Antibody Fv substitutions against a bacterial KTSC domain-containing protein

Target, the KTSC domain-containing protein: MERSPVSSSNVESVGYDEDSETLEVEFKNGTLYQYFDVPQSAFNGLVNADSVGGYLAENIKGVYRYSRV

Starting Fv, numbered sequentially along its heavy (H:) and light (L:) chains: VH: QVQLQQSGPGLVKPSQTLSLTCGISGDSITSPYVWWNWLRQSPSRGLEWLGRTFAHYEPENDYAVSMKSRITINPDTSRNQFSLQLNSVTPEDTAVYYCARAIRDGSRGPGFFADVWGRGTLVTVSS VL: QSVLTQPPSASGTPGQRVTISCSGSSSNIGSYNVNWYQQVPGKPPKLLIYYNNNRPSGVSDRFSGSKSGTSASLAISGLQSEDEADYYCEAFDGDLEAYVFGGGTKLTVL

A model of the two together, with the target as the first chain:
Amino acid sequence: MERSPVSSSNVESVGYDEDSETLEVEFKNGTLYQYFDVPQSAFNGLVNADSVGGYLAENIKGVYRYSRV
Amino acid sequence: QVQLQQSGPGLVKPSQTLSLTCGISGDSITSPYVWWNWLRQSPSRGLEWLGRTFAHYEPENDYAVSMKSRITINPDTSRNQFSLQLNSVTPEDTAVYYCARAIRDGSRGPGFFADVWGRGTLVTVSS
Amino acid sequence: QSVLTQPPSASGTPGQRVTISCSGSSSNIGSYNVNWYQQVPGKPPKLLIYYNNNRPSGVSDRFSGSKSGTSASLAISGLQSEDEADYYCEAFDGDLEAYVFGGGTKLTVL
Repeated sequence: MERSPVSSSNVESVGYDEDSETLEVEFKNGTLYQYFDVPQSAFNGLVNADSVGGYLAENIKGVYRYSRV
Repeated sequence: QVQLQQSGPGLVKPSQTLSLTCGISGDSITSPYVWWNWLRQSPSRGLEWLGRTFAHYEPENDYAVSMKSRITINPDTSRNQFSLQLNSVTPEDTAVYYCARAIRDGSRGPGFFADVWGRGTLVTVSS
Repeated sequence: QSVLTQPPSASGTPGQRVTISCSGSSSNIGSYNVNWYQQVPGKPPKLLIYYNNNRPSGVSDRFSGSKSGTSASLAISGLQSEDEADYYCEAFDGDLEAYVFGGGTKLTVL
């Protein structure tokens, strides 16, 4: 999945596939996670947030199903 | 009724590892939409959030940046409990340590809040 | 020094209304919901208010919360002697990527 760099203390890059509603997050420690059934509105909220890591922590983590890649 | 039972030694020597365990009754450590947290409280620093674990799938952990180099939180699904390890402790780590369950109310907004707390464990770091 | 600022003490007489302030910044209260905890001496914190102004089941409607800009407030109406406790505000901070607390307010009922 194609990912774009972000400014964050914990997140390196994020990507989204609209057809599968899959959010992919690369963390600075080198781990990759995919979050499933993430609506595009949540992805738009993530990339427009003042803190990408903060949005992720409060709106994505513990909310959507995920898998470590 | 969800309850959290804390255990672990109350005295730890400087440079050693602080280890605590939180047992869960009335809920499962693998529950969806639930984070399992460690916090501490001292007169000088007040309440501090240390980190959290989500264990519904492969564990996902978040740690306070100030603690990240020394802290490990481990869920144990077979025992329905989670642990705190804090390495290289100093007297400044003396505090009452709490475990807490944090849940969300998705109908009202984003974020998690601690609705159930353990009773606390005083840990003194002293020679 | 706490990230969120609360007055160290507050007081009132039975039946009065007391407010406890919590001051933060755009990286925390300005962007994230505020929770409040009550702590009776010798006991762990207890959830009092979540998401700025919601009461969990079992919390008296004498307790109310509000948020404006980068500040939050807890109000206690009809003050009772059992309200004597420490009160803490809490919010997520997006710059720290951590939950942050106020320093606590010790409420005395005279």

All structures and binding effects here are computed estimates that only experiments could confirm.

Is the variant with H:Trp35Ser, H:Tyr57Trp and L:Phe92Gln predicted to hold the target as well as the starting design, the first incumbent? No, far less well, and it cannot be reliably placed. H:Trp35 originally packs against the target's Lys61 and Gly62, H:Tyr57 against Arg65 and Tyr66, and L:Phe92 against helix residues Gly54, Ala57 and Glu58 (unprefixed residues are the target's). Trading two rings for polar side chains probably sacrifices packing.

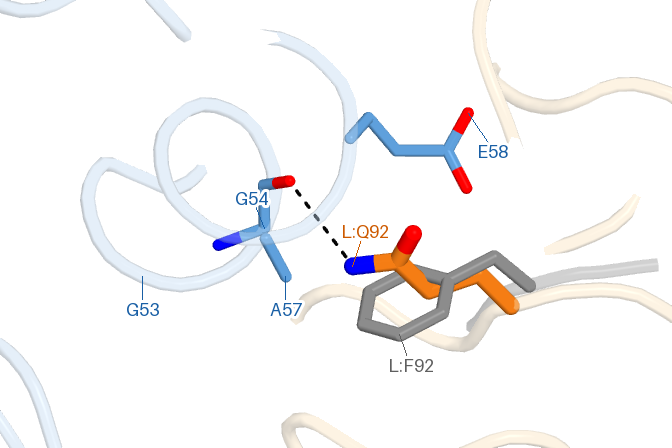
L:Phe92Gln beside Gly54, Ala57 and Glu58, with the old side chain gray, the new one orange and target residues blue. Only one of the repeated predictions is pictured each time, with dashes for its possible hydrogen bonds; only those that persist from model to model count as bonds in the text.

Where does H:Glu58Tyr with L:Glu97Asn land relative to the incumbent in predicted affinity? Far below it. H:Tyr58 keeps the backbone hydrogen bond to Tyr66 and packs against it, but H:Tyr57 loses that contact. In CDR-L3, L:Glu97 hydrogen-bonds to Ser8, Ser9 and Asn10; the shorter, neutral asparagine makes none of these bonds, a plausible cost.

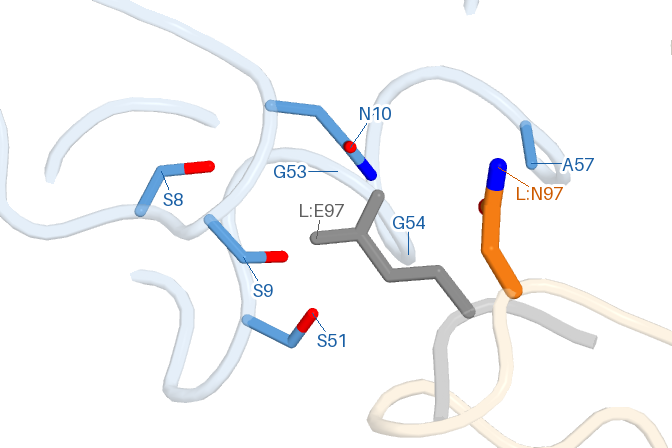
L:Glu97Asn near Ser8, Ser9 and Asn10.

Are H:Phe112Ile, L:Tyr32Arg and L:Tyr99Leu together expected to enhance or reduce affinity? To reduce it sharply, with no dependable pose. The incumbent's H:Phe112 lies against Gly62 and L:Tyr32 against Gly54 and Glu58, while L:Tyr99 hydrogen-bonds to Glu58. Leucine cannot make that bond, though any of the three substitutions could be responsible.

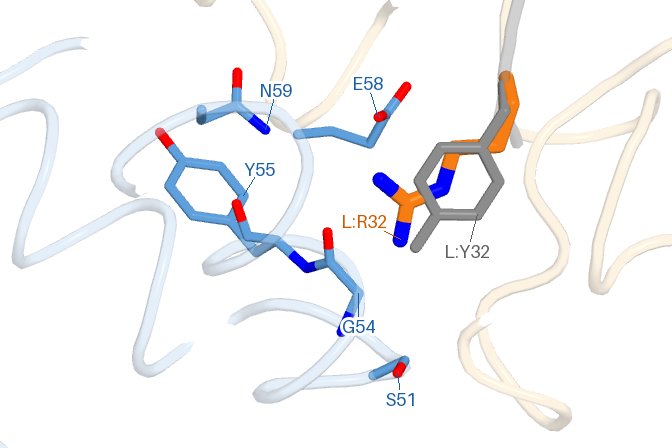
L:Tyr32Arg near Gly54 and Glu58, overlaid on the incumbent's pose.

Which way should H:Tyr57His, H:Glu60Asp and H:Arg104Met shift affinity? Steeply downward, by prediction, leaving the binding mode uncertain. In CDR-H2, H:Tyr57 and H:Glu60 both contact Tyr66, and H:Glu60 hydrogen-bonds to the target's Tyr35; H:Arg104 rests on Val63. Shortening all three may loosen that side of the interface.

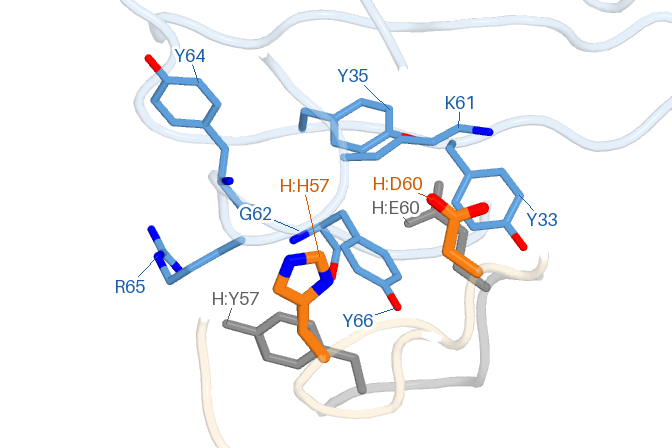
H:Glu60Asp and H:Tyr57His near the target's Tyr35, Arg65 and Tyr66, overlaid on the incumbent's pose.

Is the variant with H:Tyr57Phe and L:Phe92Ala predicted to keep its grip? No, it holds far less well. H:Phe57 still packs against Arg65 and Tyr66, whereas L:Ala92 retains only Glu58, losing Gly54 and Ala57. The missing ring over the helix is the likelier cause, since such small target residues leave room for a broad hydrophobic partner.

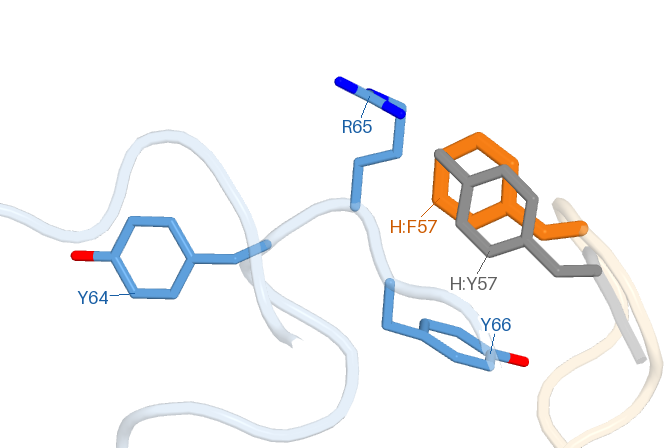
H:Tyr57Phe beside Arg65 and Tyr66.

Where does the prediction put H:Phe112Leu with L:Glu97Arg? Far below the incumbent, without a credible placement. Leucine removes the flat ring over Gly62, and arginine replaces a hydrogen-bond acceptor at the Ser8 to Asn10 loop with a long, positive donor. Either could spoil the fit.

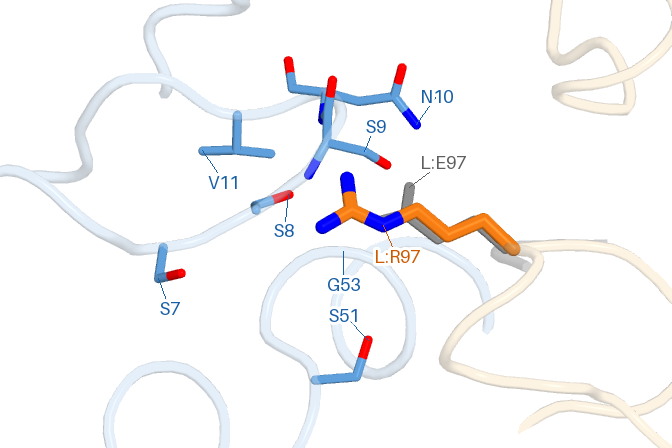
L:Glu97Arg near Ser8, Ser9 and Asn10, overlaid on the incumbent's pose.

Should H:Arg108Gly, H:Gly111Tyr and L:Asn33Ser enhance or reduce affinity? A large reduction is expected, and the pose is unresolved. Of the original residues, only H:Gly111 in CDR-H3 steadily contacts the target, through a backbone-to-backbone hydrogen bond with Glu58. A bulky side chain may prevent so close an approach.

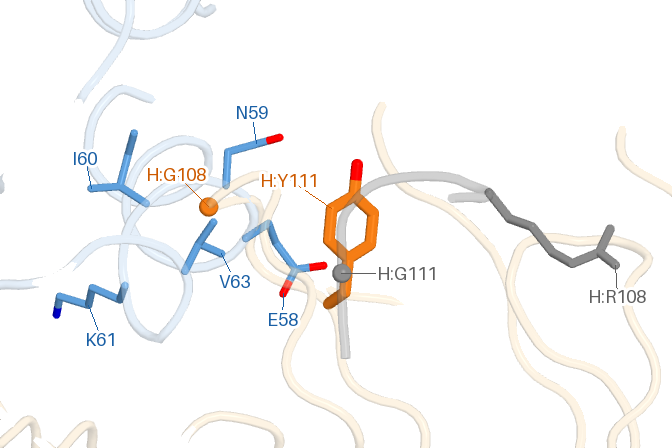
H:Gly111Tyr and H:Arg108Gly near Glu58 and Asn59, overlaid on the incumbent's pose.

In which direction do H:Gly111Met and L:Phe92Lys move predicted affinity? Far downward, and no clear pose emerges. Methionine again adds bulk where the backbone meets Glu58, while lysine puts a charge where a ring covers Gly54 and Ala57. Both plausibly disturb contact with the helix.

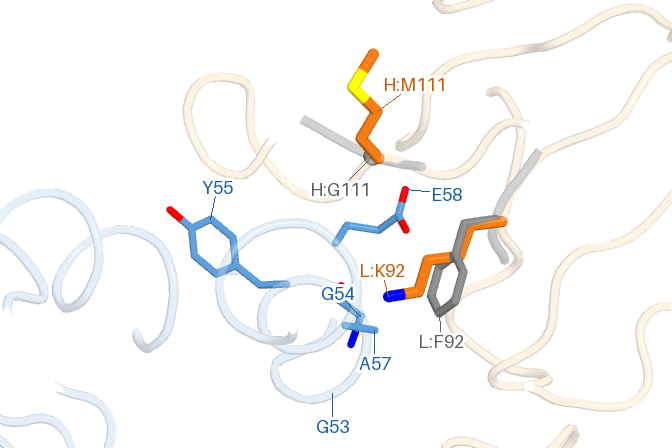
L:Phe92Lys and H:Gly111Met near Gly54, Ala57 and Glu58, overlaid on the incumbent's pose.

Is the variant with H:His56Ala, H:Glu60Asp and H:Phe112Trp predicted to hold on as well as before? Yes, and better, so it becomes the incumbent. H:Ala56, like the histidine, has no lasting target contact. H:Asp60 gives up the Tyr35 hydrogen bond and Lys61 packing, lying against the target's Tyr33 and Tyr66 instead. H:Trp112 still covers Gly62; its broader ring may suit that exposed backbone, but the substitutions cannot be credited separately.

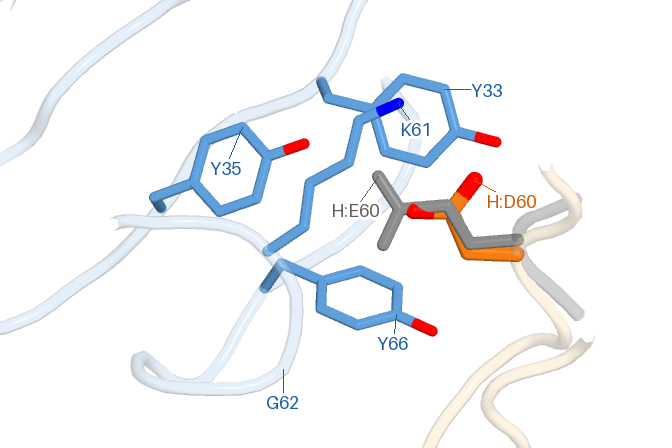
H:Glu60Asp among the target's Tyr33, Tyr35, Lys61 and Tyr66.

Where does H:Tyr57His with H:Pro59Phe land in predicted affinity? Far below the new incumbent. H:His57 leaves Arg65, keeps Tyr66 and reaches the target's Tyr33, Tyr35 and Lys61, hydrogen-bonding to Tyr35. H:Phe59 merely grazes Asn29. H:Asp60 trades Tyr66 packing for a salt bridge with Lys61, but the hydrogen bonds from H:Arg52 to Ala57 and H:Glu58 to Tyr66 vanish. CDR-H2 appears to shift off its anchors.

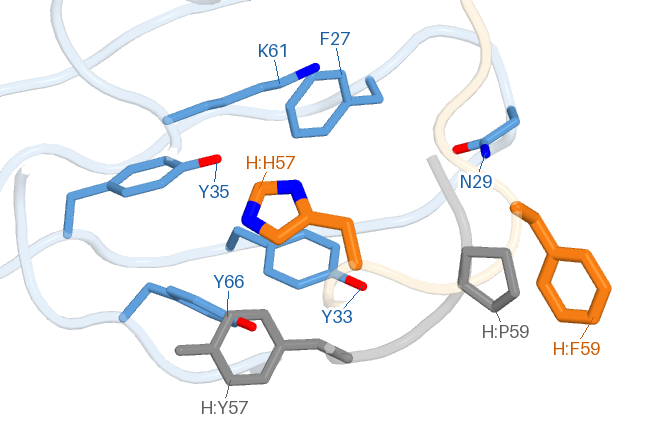
H:Tyr57His and H:Pro59Phe near the target's Asn29, Tyr35 and Tyr66, with the incumbent overlaid on the new pose.

Are H:Arg52Leu and L:Gly94Ala expected to enhance or reduce affinity? To reduce it greatly, with no trustworthy pose. H:Arg52 hydrogen-bonds to the Ala57 backbone, which leucine's side chain cannot do. L:Gly94 bonds to Ser51 through its own backbone, and what an added methyl does there is unclear.

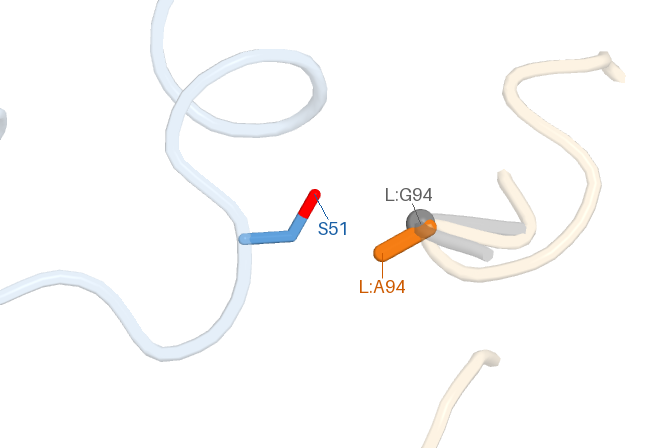
L:Gly94Ala near Ser51, overlaid on the incumbent's pose.

Which way should H:Tyr33Ser and L:Tyr32Leu shift affinity? Neither way; predicted affinity is about unchanged, and the incumbent stays. H:Ser33 loses the Val63 contact, while L:Leu32 preserves packing on Gly54 and Glu58. H:Pro110 gains contact with Asn59, and L:Gly94 loses its Ser51 bond. Neither tyrosine seems indispensable, although gains and losses may cancel.

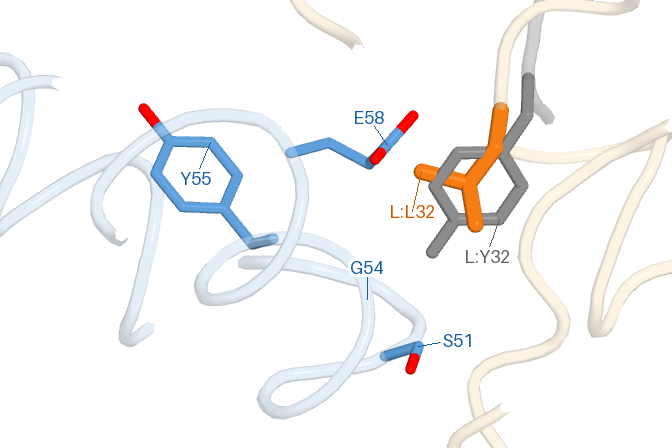
L:Tyr32Leu beside Gly54 and Glu58.

Is the variant with H:Trp35Leu and H:Pro110Phe predicted to hold on equally well? No, much less well, and its placement is doubtful. Leucine offers less surface than H:Trp35 to Lys61 and Gly62. H:Pro110 only brushes Glu58 and Asn59, but replacing it could reshape CDR-H3.

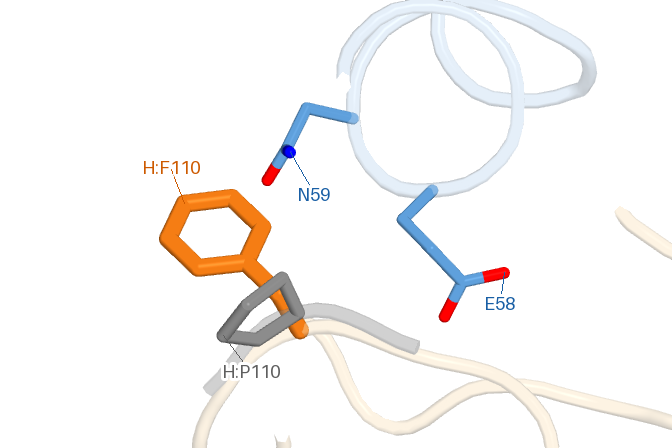
H:Pro110Phe near Glu58 and Asn59.

Where does the prediction place H:Ala55Thr with L:Gly94Tyr? Above the incumbent, which it replaces. Neither alanine nor threonine at H:55 steadily touches the target. L:Tyr94 exchanges glycine's backbone bond to Ser51 for packing against Asp50 and Ser51, while L:Glu97 loses packing on Asn10 and Gly53. Covering this loop with a ring may be the benefit, though an indirect threonine effect remains possible.

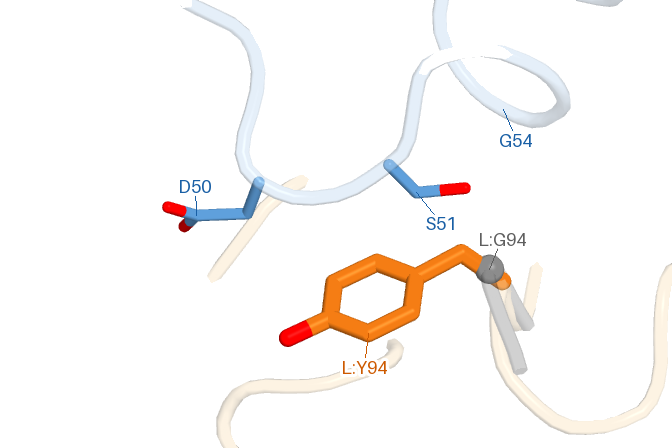
L:Gly94Tyr beside Asp50 and Ser51.

Should H:Arg52Lys, H:Arg104Tyr and L:Tyr32Ile enhance or reduce affinity? They are expected to reduce it heavily, leaving no settled pose. Lysine keeps the charge of H:Arg52 but may miss the Ala57 backbone. The other substitutions reshape side chains that meet Val63 and the Gly54 and Glu58 patch, so the cause is ambiguous.

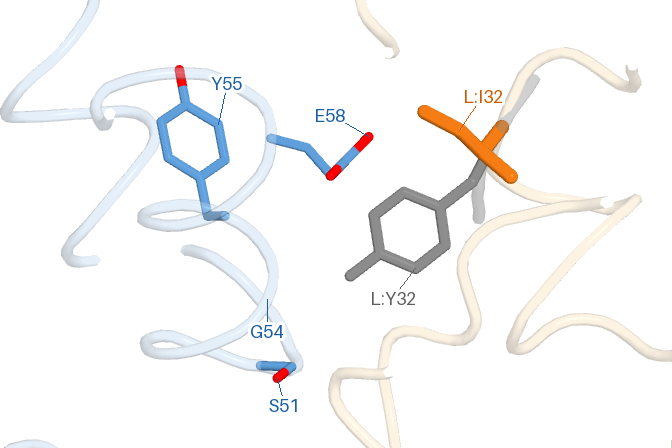
L:Tyr32Ile near Gly54 and Glu58.

In which direction do H:Asp60Trp and H:Gly111Asn move predicted affinity? Sharply downward, with the pose undetermined. H:Asp60 now only skims the target's Tyr33, Lys61 and Tyr66, yet tryptophan may be too large there. Asparagine, like tyrosine and methionine before it, may hinder the H:111 backbone bond to Glu58.

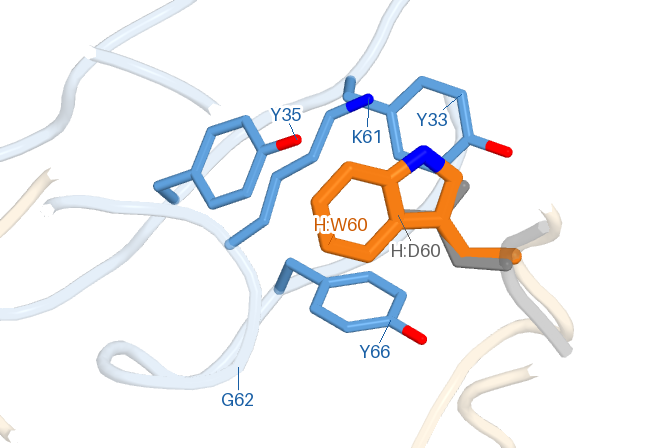
H:Asp60Trp near the target's Tyr33, Lys61 and Tyr66, overlaid on the incumbent's pose.

Is the variant with H:Phe54Leu, L:Glu97Trp and L:Tyr99Phe predicted to hold on as well as the incumbent? No, far less well, and it finds no convincing pose. It removes the ring against Gly62 and Tyr66, the carboxylate bonded to Ser9 and Asn10, and the hydroxyl that can bond to Glu58. These losses probably add up.

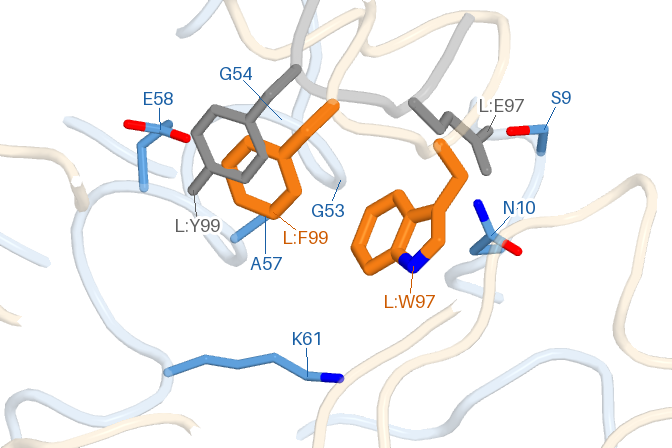
L:Glu97Trp and L:Tyr99Phe near Ser9, Asn10 and Glu58.

Where does H:Val34Thr with L:Ser31Glu land in predicted affinity? Above the incumbent, so it is carried forward. H:34 makes no steady target contact either way. L:Ser31 scarcely reaches Asp50, whereas L:Glu31 packs against it, bringing like charges together, which would normally be unfavorable. Meanwhile H:Trp112 gains a hydrogen bond to the Ala57 backbone and packing on Glu58. That may explain the gain, but which substitution brings it about is unclear.

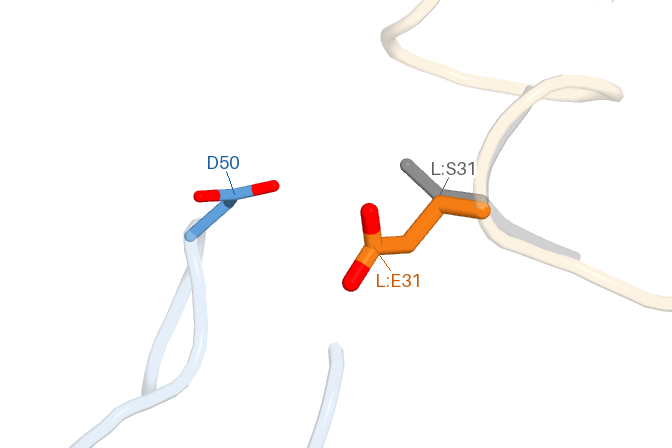
L:Ser31Glu beside Asp50.

This variant is the best overall, with a confidently modelled interface and far better predicted binding than the start. It carries H:Val34Thr, H:Ala55Thr, H:His56Ala, H:Glu60Asp, H:Phe112Trp, L:Ser31Glu and L:Gly94Tyr.

Final Fv: VH: QVQLQQSGPGLVKPSQTLSLTCGISGDSITSPYTWWNWLRQSPSRGLEWLGRTFTAYEPDNDYAVSMKSRITINPDTSRNQFSLQLNSVTPEDTAVYYCARAIRDGSRGPGWFADVWGRGTLVTVSS VL: QSVLTQPPSASGTPGQRVTISCSGSSSNIGEYNVNWYQQVPGKPPKLLIYYNNNRPSGVSDRFSGSKSGTSASLAISGLQSEDEADYYCEAFDYDLEAYVFGGGTKLTVL

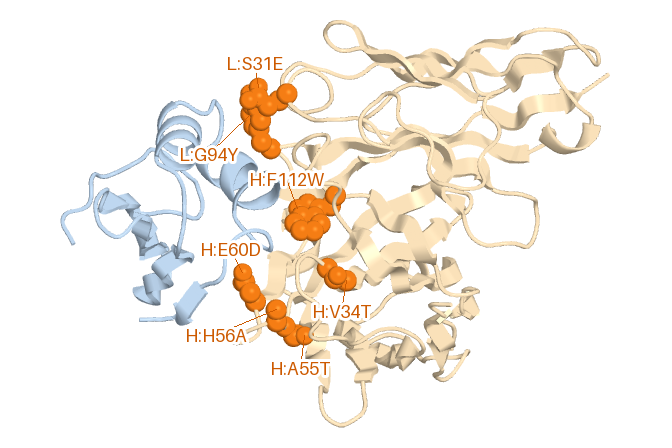
The final complex, with the target pale blue, the binder pale orange and side chains that differ from the start as orange spheres.

The predictions favor aromatic cover for the target's helix and the loop and strand after it: L:Phe92 over Gly54 and Ala57, H:Trp35, H:Phe54 and H:Trp112 around Gly62, and H:Tyr57 against Arg65 and Tyr66. L:Tyr94 suits the Asp50 and Ser51 loop. They also favor keeping the polar anchors: H:Arg52 to the Ala57 backbone, H:Gly111 and L:Tyr99 to Glu58, the H:58 backbone to Tyr66, and L:Glu97 to Ser9 and Asn10. Framework contacts from H:Asp62 to Lys61 and H:Lys68 to Asn10 are also present but untested. H:Tyr33 and L:Tyr32 appear more flexible, tolerating serine and leucine together.

The predictions disfavor any tested side chain at H:111, non-aromatic residues at H:35, H:112 or L:92, and replacement of H:Arg52 or L:Glu97. Because every variant combines substitutions, each of these preferences is an inference.